Interviewer: The starting design is an antibody Fv against a DUF3553 domain-containing protein from Alphaproteobacteria.

The target sequence is: MPQREFSSHFAPGDFVRHPERPEWGLGRIQSAHGARLTATFENAGKQSINAEAISLVRIEPPEAE

The starting design is: VH: QVQLVESGGGVVQPGRSLRLSCAASGFTLSDFEDHWVRQAPGKGLEWVAVIFFGEGRKYSVDSVKGRFTISRDNSKNTLFLQMNSLRAEDTAVYYCAKFGGFEVDEGDEDVWGQGTTVTVSS VL: QSVLTQPPSVSAAPGQKVTISCSGSSSNIGVNDNSWYQQLPGTAPKLLIYDMGQRYSGIPDRFSGSKSGTSTTLGITGLQTGDEADYYCGTHDYIRSRAVFGGGTKLTVL

Numbering runs sequentially along each chain, with no antibody scheme. How does the design sit?

Designer: The structures and the direction of every binding change are computed predictions, unconfirmed by measurement. VH CDR-H3 lies against the target strand around Gln30, while CDR-H2 reaches Gly13, Phe15 and the tail from Pro61 to Glu65. The VL loops cover target residues from Leu26 to Gln30 and from Thr40 to Lys46. Salt bridges join VH Glu33 to target Arg28, and VL Asp33 and Asp51 to target Lys46.

Interviewer: What happens with asparagine in place of VH Phe102, in CDR-H3?

Designer: Predicted binding is weaker than for the starting design. The ring rests against target Pro12, Gly13, Arg28, Ile29 and Gln30, whereas asparagine only grazes Gln30. VH Gly101 and Glu103 also lose their backbone hydrogen bonds to Gln30, suggesting that the ring holds the loop against the strand.

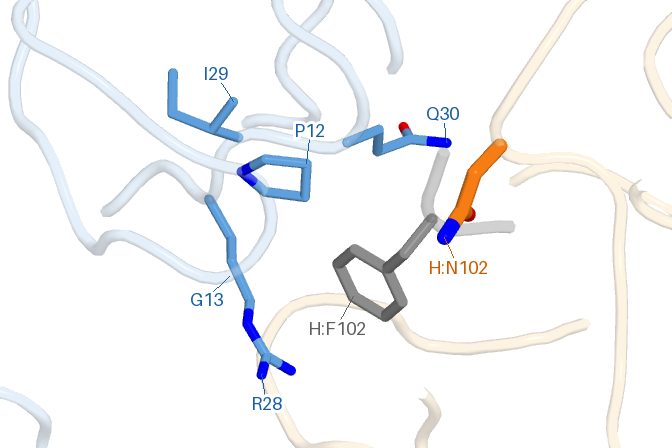
Asparagine (orange) in place of VH Phe102 (gray), with target Pro12, Gly13, Arg28, Ile29 and Gln30 in blue. The close-ups each come from a single predicted structure, whose polar contacts are dashed; a bond that most other predictions lack is treated as absent in the text.

Interviewer: And tyrosine in place of VL Asp33, in CDR-L1?

Designer: That mutant ranks worse. The salt bridge to target Lys46 disappears, and the uncharged tyrosine finds no lasting partner. VL Ile95 picks up target Thr40 and Phe41, but VH Phe102 slips off Pro12, Gly13 and Arg28, so the cost may involve both charge and fit.

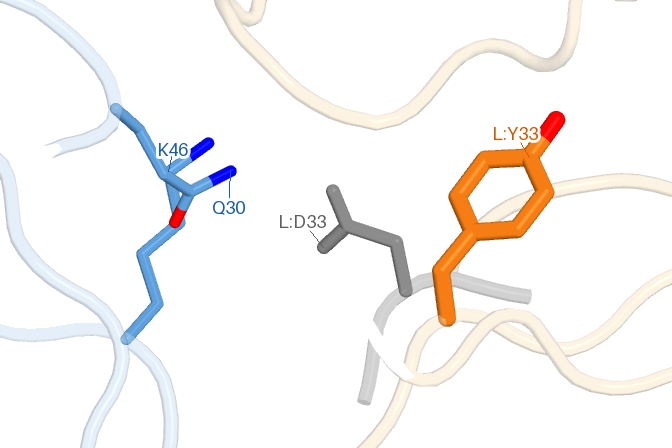
Tyrosine in place of VL Asp33, with target Gln30 and Lys46.

Interviewer: What about isoleucine in place of VH Glu33, in CDR-H1?

Designer: It brings a large predicted loss. Glutamate pairs with the positive charge of target Arg28, which a hydrocarbon side chain cannot do. That is a plausible cause, but the mutant cannot be placed reliably on the target, so its contacts are unknown.

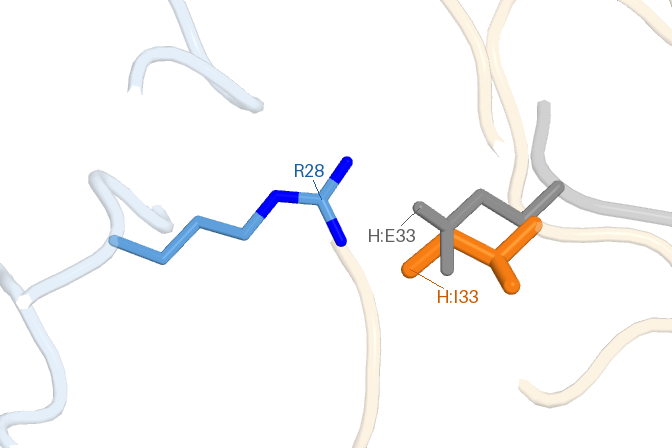
Isoleucine in place of VH Glu33, overlaid on the earlier pose, with target Arg28.

Interviewer: Next door in that loop, methionine in place of VH Asp34?

Designer: Computed binding is essentially unchanged. Neither side chain keeps in touch with the target, which probably explains why removing this charge matters so little. Aspartate stays.

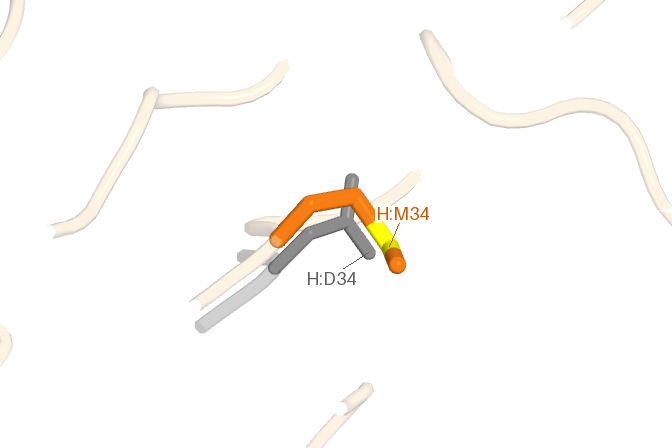
Methionine in place of VH Asp34, with no target residue near enough to draw.

Interviewer: How does phenylalanine in place of VH Tyr59, in CDR-H2, fare?

Designer: It ranks about level and is not kept. Tyrosine hydrogen-bonds to the backbone of target Pro62 and leans on Ala64. Without the hydroxyl that bond goes, but the ring lies along Glu63, Ala64 and Glu65, and VH Lys58 forms a backbone hydrogen bond with Glu65. These changes may offset each other.

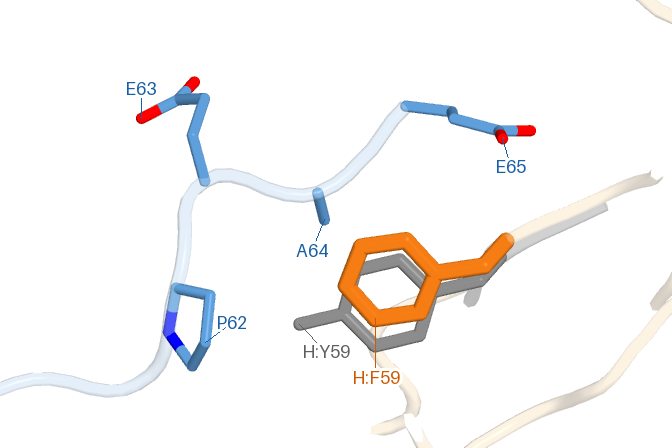
Phenylalanine in place of VH Tyr59, with target Pro62 through Glu65.

Interviewer: What does glutamine in place of VL Val31 do in CDR-L1?

Designer: The modelled interaction gets weaker. Valine sits against target Gly45, while glutamine only skims the stretch from Thr40 to Lys46. The longer, more flexible side chain seems to give up a settled contact without finding a hydrogen bond for its amide.

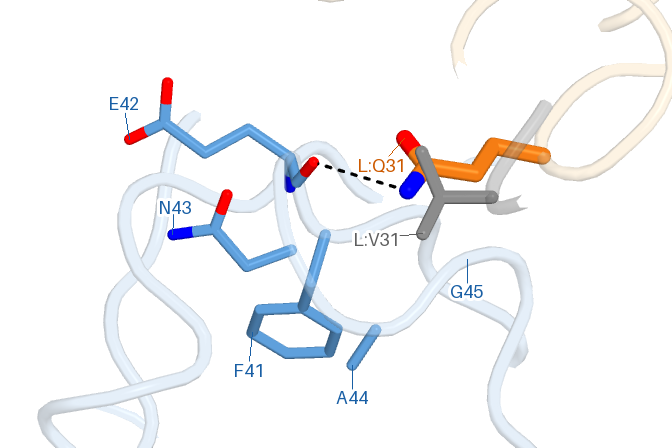
Glutamine in place of VL Val31, with target Phe41 through Gly45.

Interviewer: Back in CDR-H1, what about tyrosine in place of VH Glu33?

Designer: Computed binding goes down. Tyrosine can hydrogen-bond, but it lacks the negative charge behind the salt bridge to target Arg28. The missing charge is only a likely explanation, since this mutant's position on the target is uncertain.

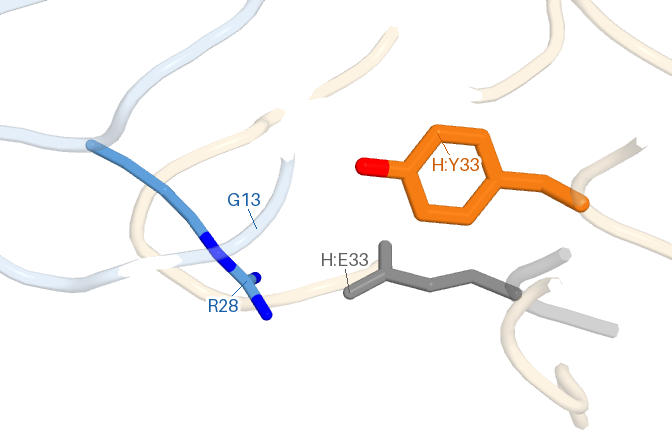
Tyrosine in place of VH Glu33, with target Gly13 and Arg28.

Interviewer: And lysine in place of VL Ile95, in CDR-L3?

Designer: This mutant ranks far worse. Isoleucine nestles against target Leu26, Gly27, Arg28 and Glu42, and no dependable arrangement emerges with lysine. A long, positively charged side chain may be hard to accommodate so near Arg28, even with Glu42 close by.

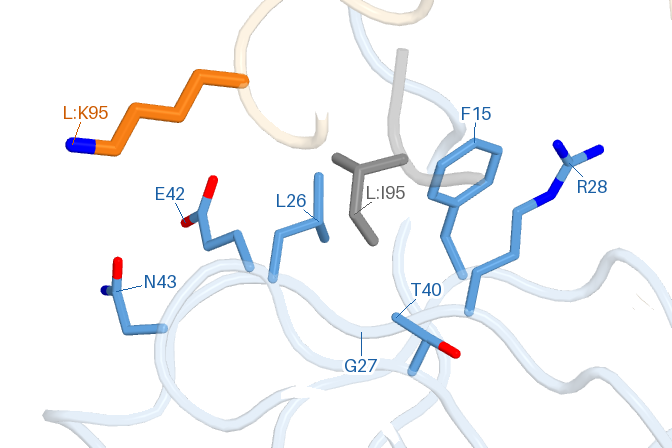
Lysine in place of VL Ile95, overlaid on the earlier pose, with target residues including Leu26, Gly27, Arg28 and Glu42.

Interviewer: What comes of phenylalanine in place of VH Gly101, in CDR-H3?

Designer: Predicted binding holds steady. Both residues hydrogen-bond to target Gln30 through their backbone, and the ring adds no contact. There appears to be room for a side chain but little for it to do, and glycine remains.

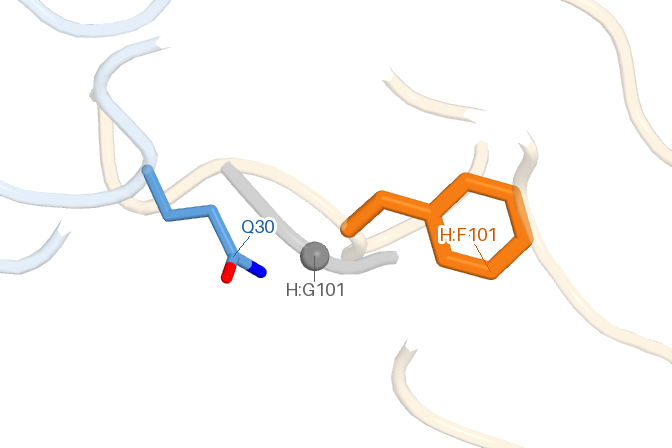
Phenylalanine in place of VH Gly101, with target Gln30.

Interviewer: Beside it, glycine in place of VH Phe102?

Designer: That is a predicted loss. Glycine keeps none of the ring's contacts, and VH Gly101 and Glu103 again lose their hydrogen bonds to target Gln30. A new backbone bond between VH Lys58 and target Glu65 apparently cannot compensate. As with asparagine, removing the ring seems to loosen the loop.

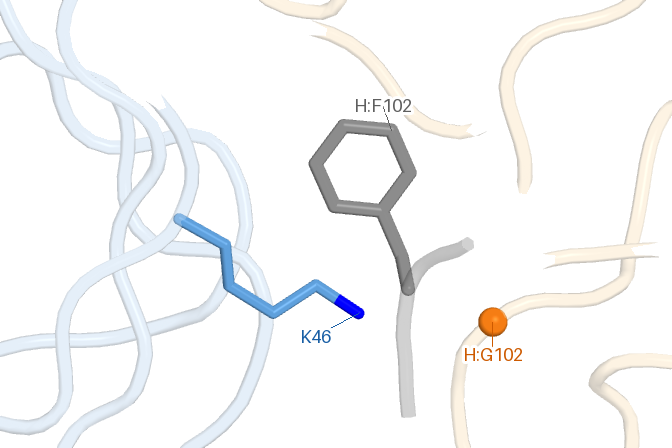
Glycine in place of VH Phe102, with the earlier binder overlaid on the new pose and target Lys46 drawn.

Interviewer: How about phenylalanine in place of VL Ile95, in CDR-L3?

Designer: Predicted binding is weaker. The ring still meets target Leu26, Gly27 and Glu42 and adds Thr40 and Phe41, but leaves Arg28. VH Lys65, in the framework, also gains a hydrogen bond to the backbone of target Glu65. These contacts do not clearly explain the result, though the ring may be too bulky here.

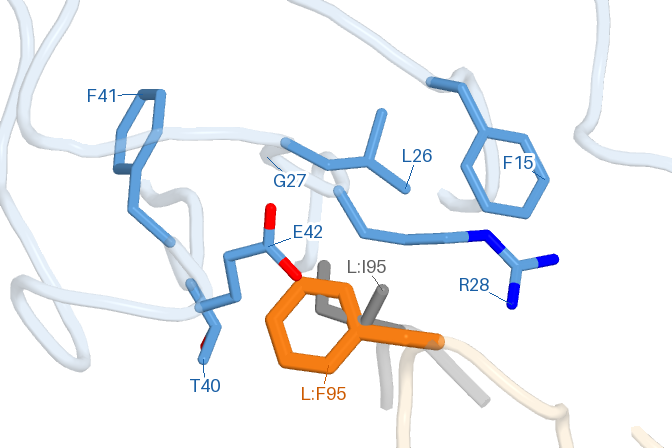
Phenylalanine in place of VL Ile95, with target residues including Leu26 through Arg28 and Thr40 through Glu42.

Interviewer: And asparagine in place of VL Val31, in CDR-L1?

Designer: Computed binding goes up, and this mutant replaces the starting design as the best design so far. Asparagine keeps valine's contact with target Gly45 and adds hydrogen bonds to the backbones of Glu42 and Gly45. VL Tyr94 also gains a hydrogen bond to target Gln30. Asparagine is one carbon shorter than glutamine, which seems to put its amide where the target backbone can use it.

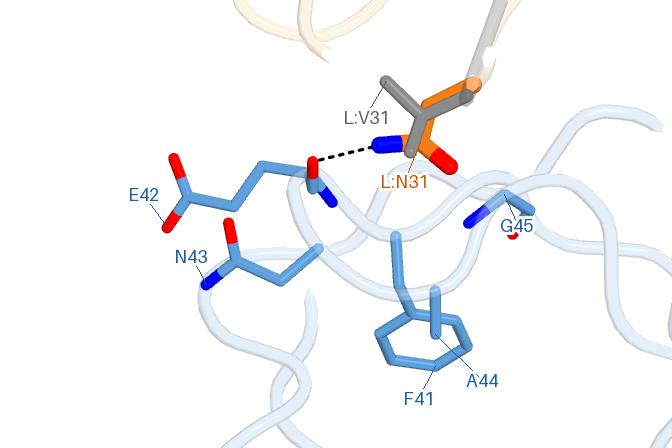
Asparagine in place of VL Val31, with target Phe41 through Gly45.

Interviewer: With VL Asn31 carried forward, what about leucine in place of VH Phe52, in CDR-H2?

Designer: The modelled interaction gets stronger, making this the best design so far. In this background phenylalanine contacts only target Phe15, while leucine reaches both Phe15 and Pro61. VH Arg57 gains hydrogen bonds to the backbones of target Pro61 and Pro62, and VH Tyr59 settles against Pro62. A smaller hydrophobic side chain may let the target's tail draw closer.

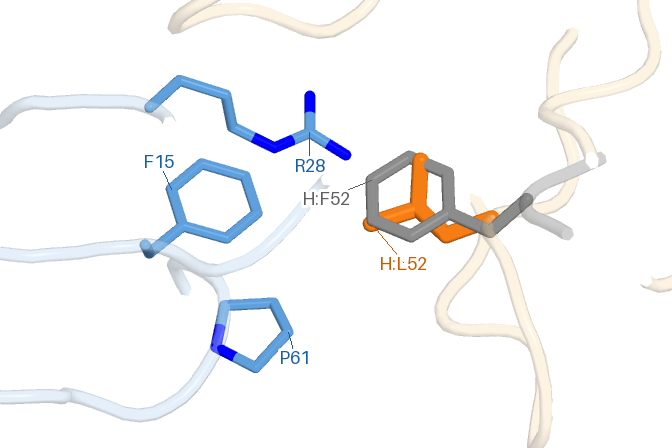
Leucine in place of VH Phe52, with target Phe15, Arg28 and Pro61.

Interviewer: With both substitutions kept, what does asparagine in place of VH Phe102 do now?

Designer: Predicted binding is far weaker than for the best design so far. The ring's packing against target Pro12, Gly13, Arg28 and Ile29 gives way to faint contact with Gln30 and Ser31. VH Leu52 also loses target Phe15 and Pro61, and VH Arg57 loses its hydrogen bond to Pro61. The CDR-H2 contacts therefore appear to depend on this CDR-H3 anchor.

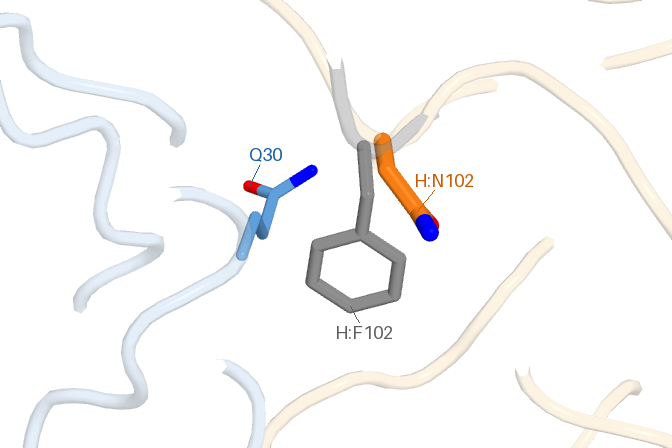
Asparagine in place of VH Phe102, with the earlier binder overlaid on the new pose and target Gln30 drawn.

Interviewer: What about lysine in place of VH Arg57, in CDR-H2?

Designer: It ranks much the same, so arginine stays. Lysine gives up the hydrogen bonds to the backbones of target Pro61 and Pro62, but lies along Pro61 to Glu63 and forms a salt bridge with Glu63. One way of holding the tail seems to stand in for the other.

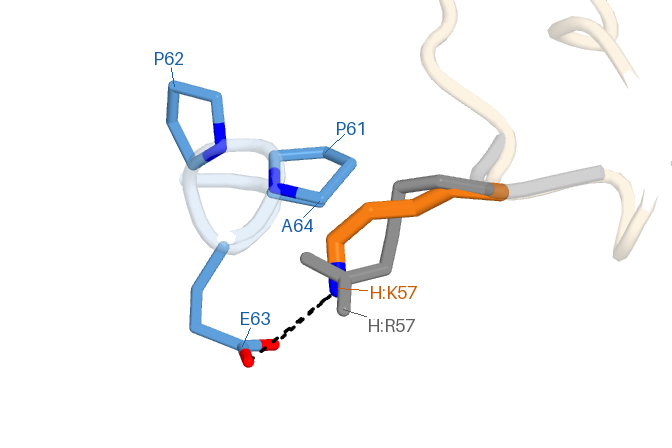
Lysine in place of VH Arg57, with target Pro61 through Ala64.

Interviewer: In the same loop, histidine in place of VH Phe53?

Designer: There is no clear predicted change, and phenylalanine is retained. Either ring rests on target Gly13. Glycine leaves its backbone exposed, and a flat ring may suit that surface whether or not it is polar.

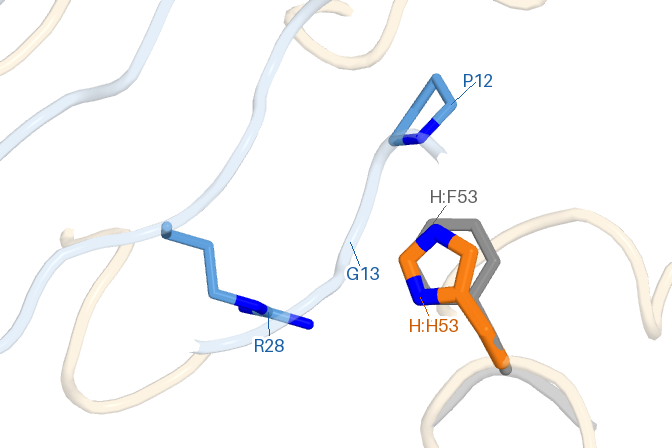
Histidine in place of VH Phe53, with target Pro12, Gly13 and Arg28.

Interviewer: How does threonine in place of VL Ile95 fare in CDR-L3?

Designer: The modelled interaction is about as strong as before, and the substitution is not carried forward. Threonine touches target Leu26, Gly27 and Glu42, just as isoleucine does in this background. Both branch close to the backbone, unlike lysine and phenylalanine, so compact shape may matter more than hydrophobicity.

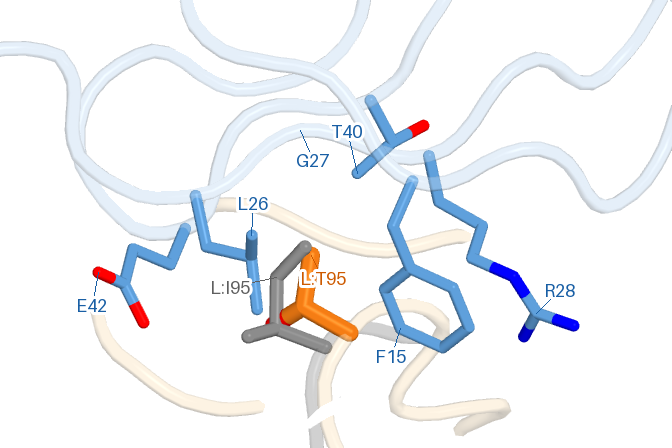
Threonine in place of VL Ile95, with target residues including Leu26, Gly27 and Glu42.

Interviewer: And aspartate in place of VH Glu33, in CDR-H1?

Designer: It ranks worse than the best design so far. Both acids form the salt bridge to target Arg28, so the contacts alone do not explain the difference. The shorter aspartate may reach the arginine with less favorable geometry.

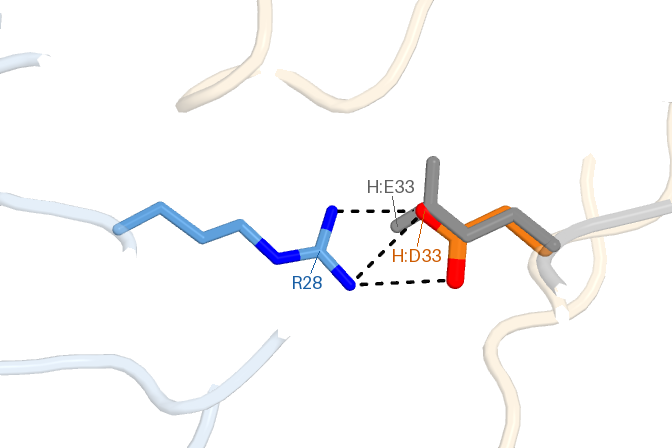
Aspartate in place of VH Glu33, with target Arg28.

Interviewer: Which design comes out best overall?

Designer: The one with asparagine in place of VL Val31 and leucine in place of VH Phe52. It ranks far better than the starting design, and its interface is predicted with confidence.

Its sequence is: VH: QVQLVESGGGVVQPGRSLRLSCAASGFTLSDFEDHWVRQAPGKGLEWVAVILFGEGRKYSVDSVKGRFTISRDNSKNTLFLQMNSLRAEDTAVYYCAKFGGFEVDEGDEDVWGQGTTVTVSS VL: QSVLTQPPSVSAAPGQKVTISCSGSSSNIGNNDNSWYQQLPGTAPKLLIYDMGQRYSGIPDRFSGSKSGTSTTLGITGLQTGDEADYYCGTHDYIRSRAVFGGGTKLTVL

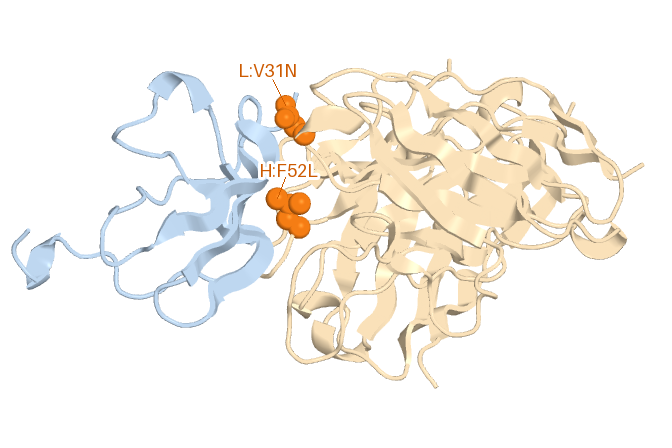
The whole final complex, with the target pale blue, the binder pale orange, and VL Asn31 and VH Leu52 as orange spheres.

Interviewer: So what does this target want from a binder?

Designer: The predictions favor phenylalanine at VH 102, against target Pro12, Gly13, Arg28 and Ile29, together with acids facing the target's positive charges: glutamate at VH 33 for Arg28 and aspartate at VL 33 for Lys46. Around that core, they favor asparagine's short amide at VL 31 for the backbone of target Glu42 and Gly45, leucine at VH 52 for target Phe15 and Pro61, and a compact branched residue, isoleucine or threonine, at VL 95. VH positions 34, 53, 57, 59 and 101 each tolerate the one alternative tried, without a predicted gain.

They argue against swapping the VH 102 ring for a small residue, removing either of those acids, or even shortening VH Glu33. They also disfavor the longer glutamine at VL 31, and lysine or a bulky ring at VL 95. On this surface, predicted binding seems to depend on a side chain's length as well as its chemistry.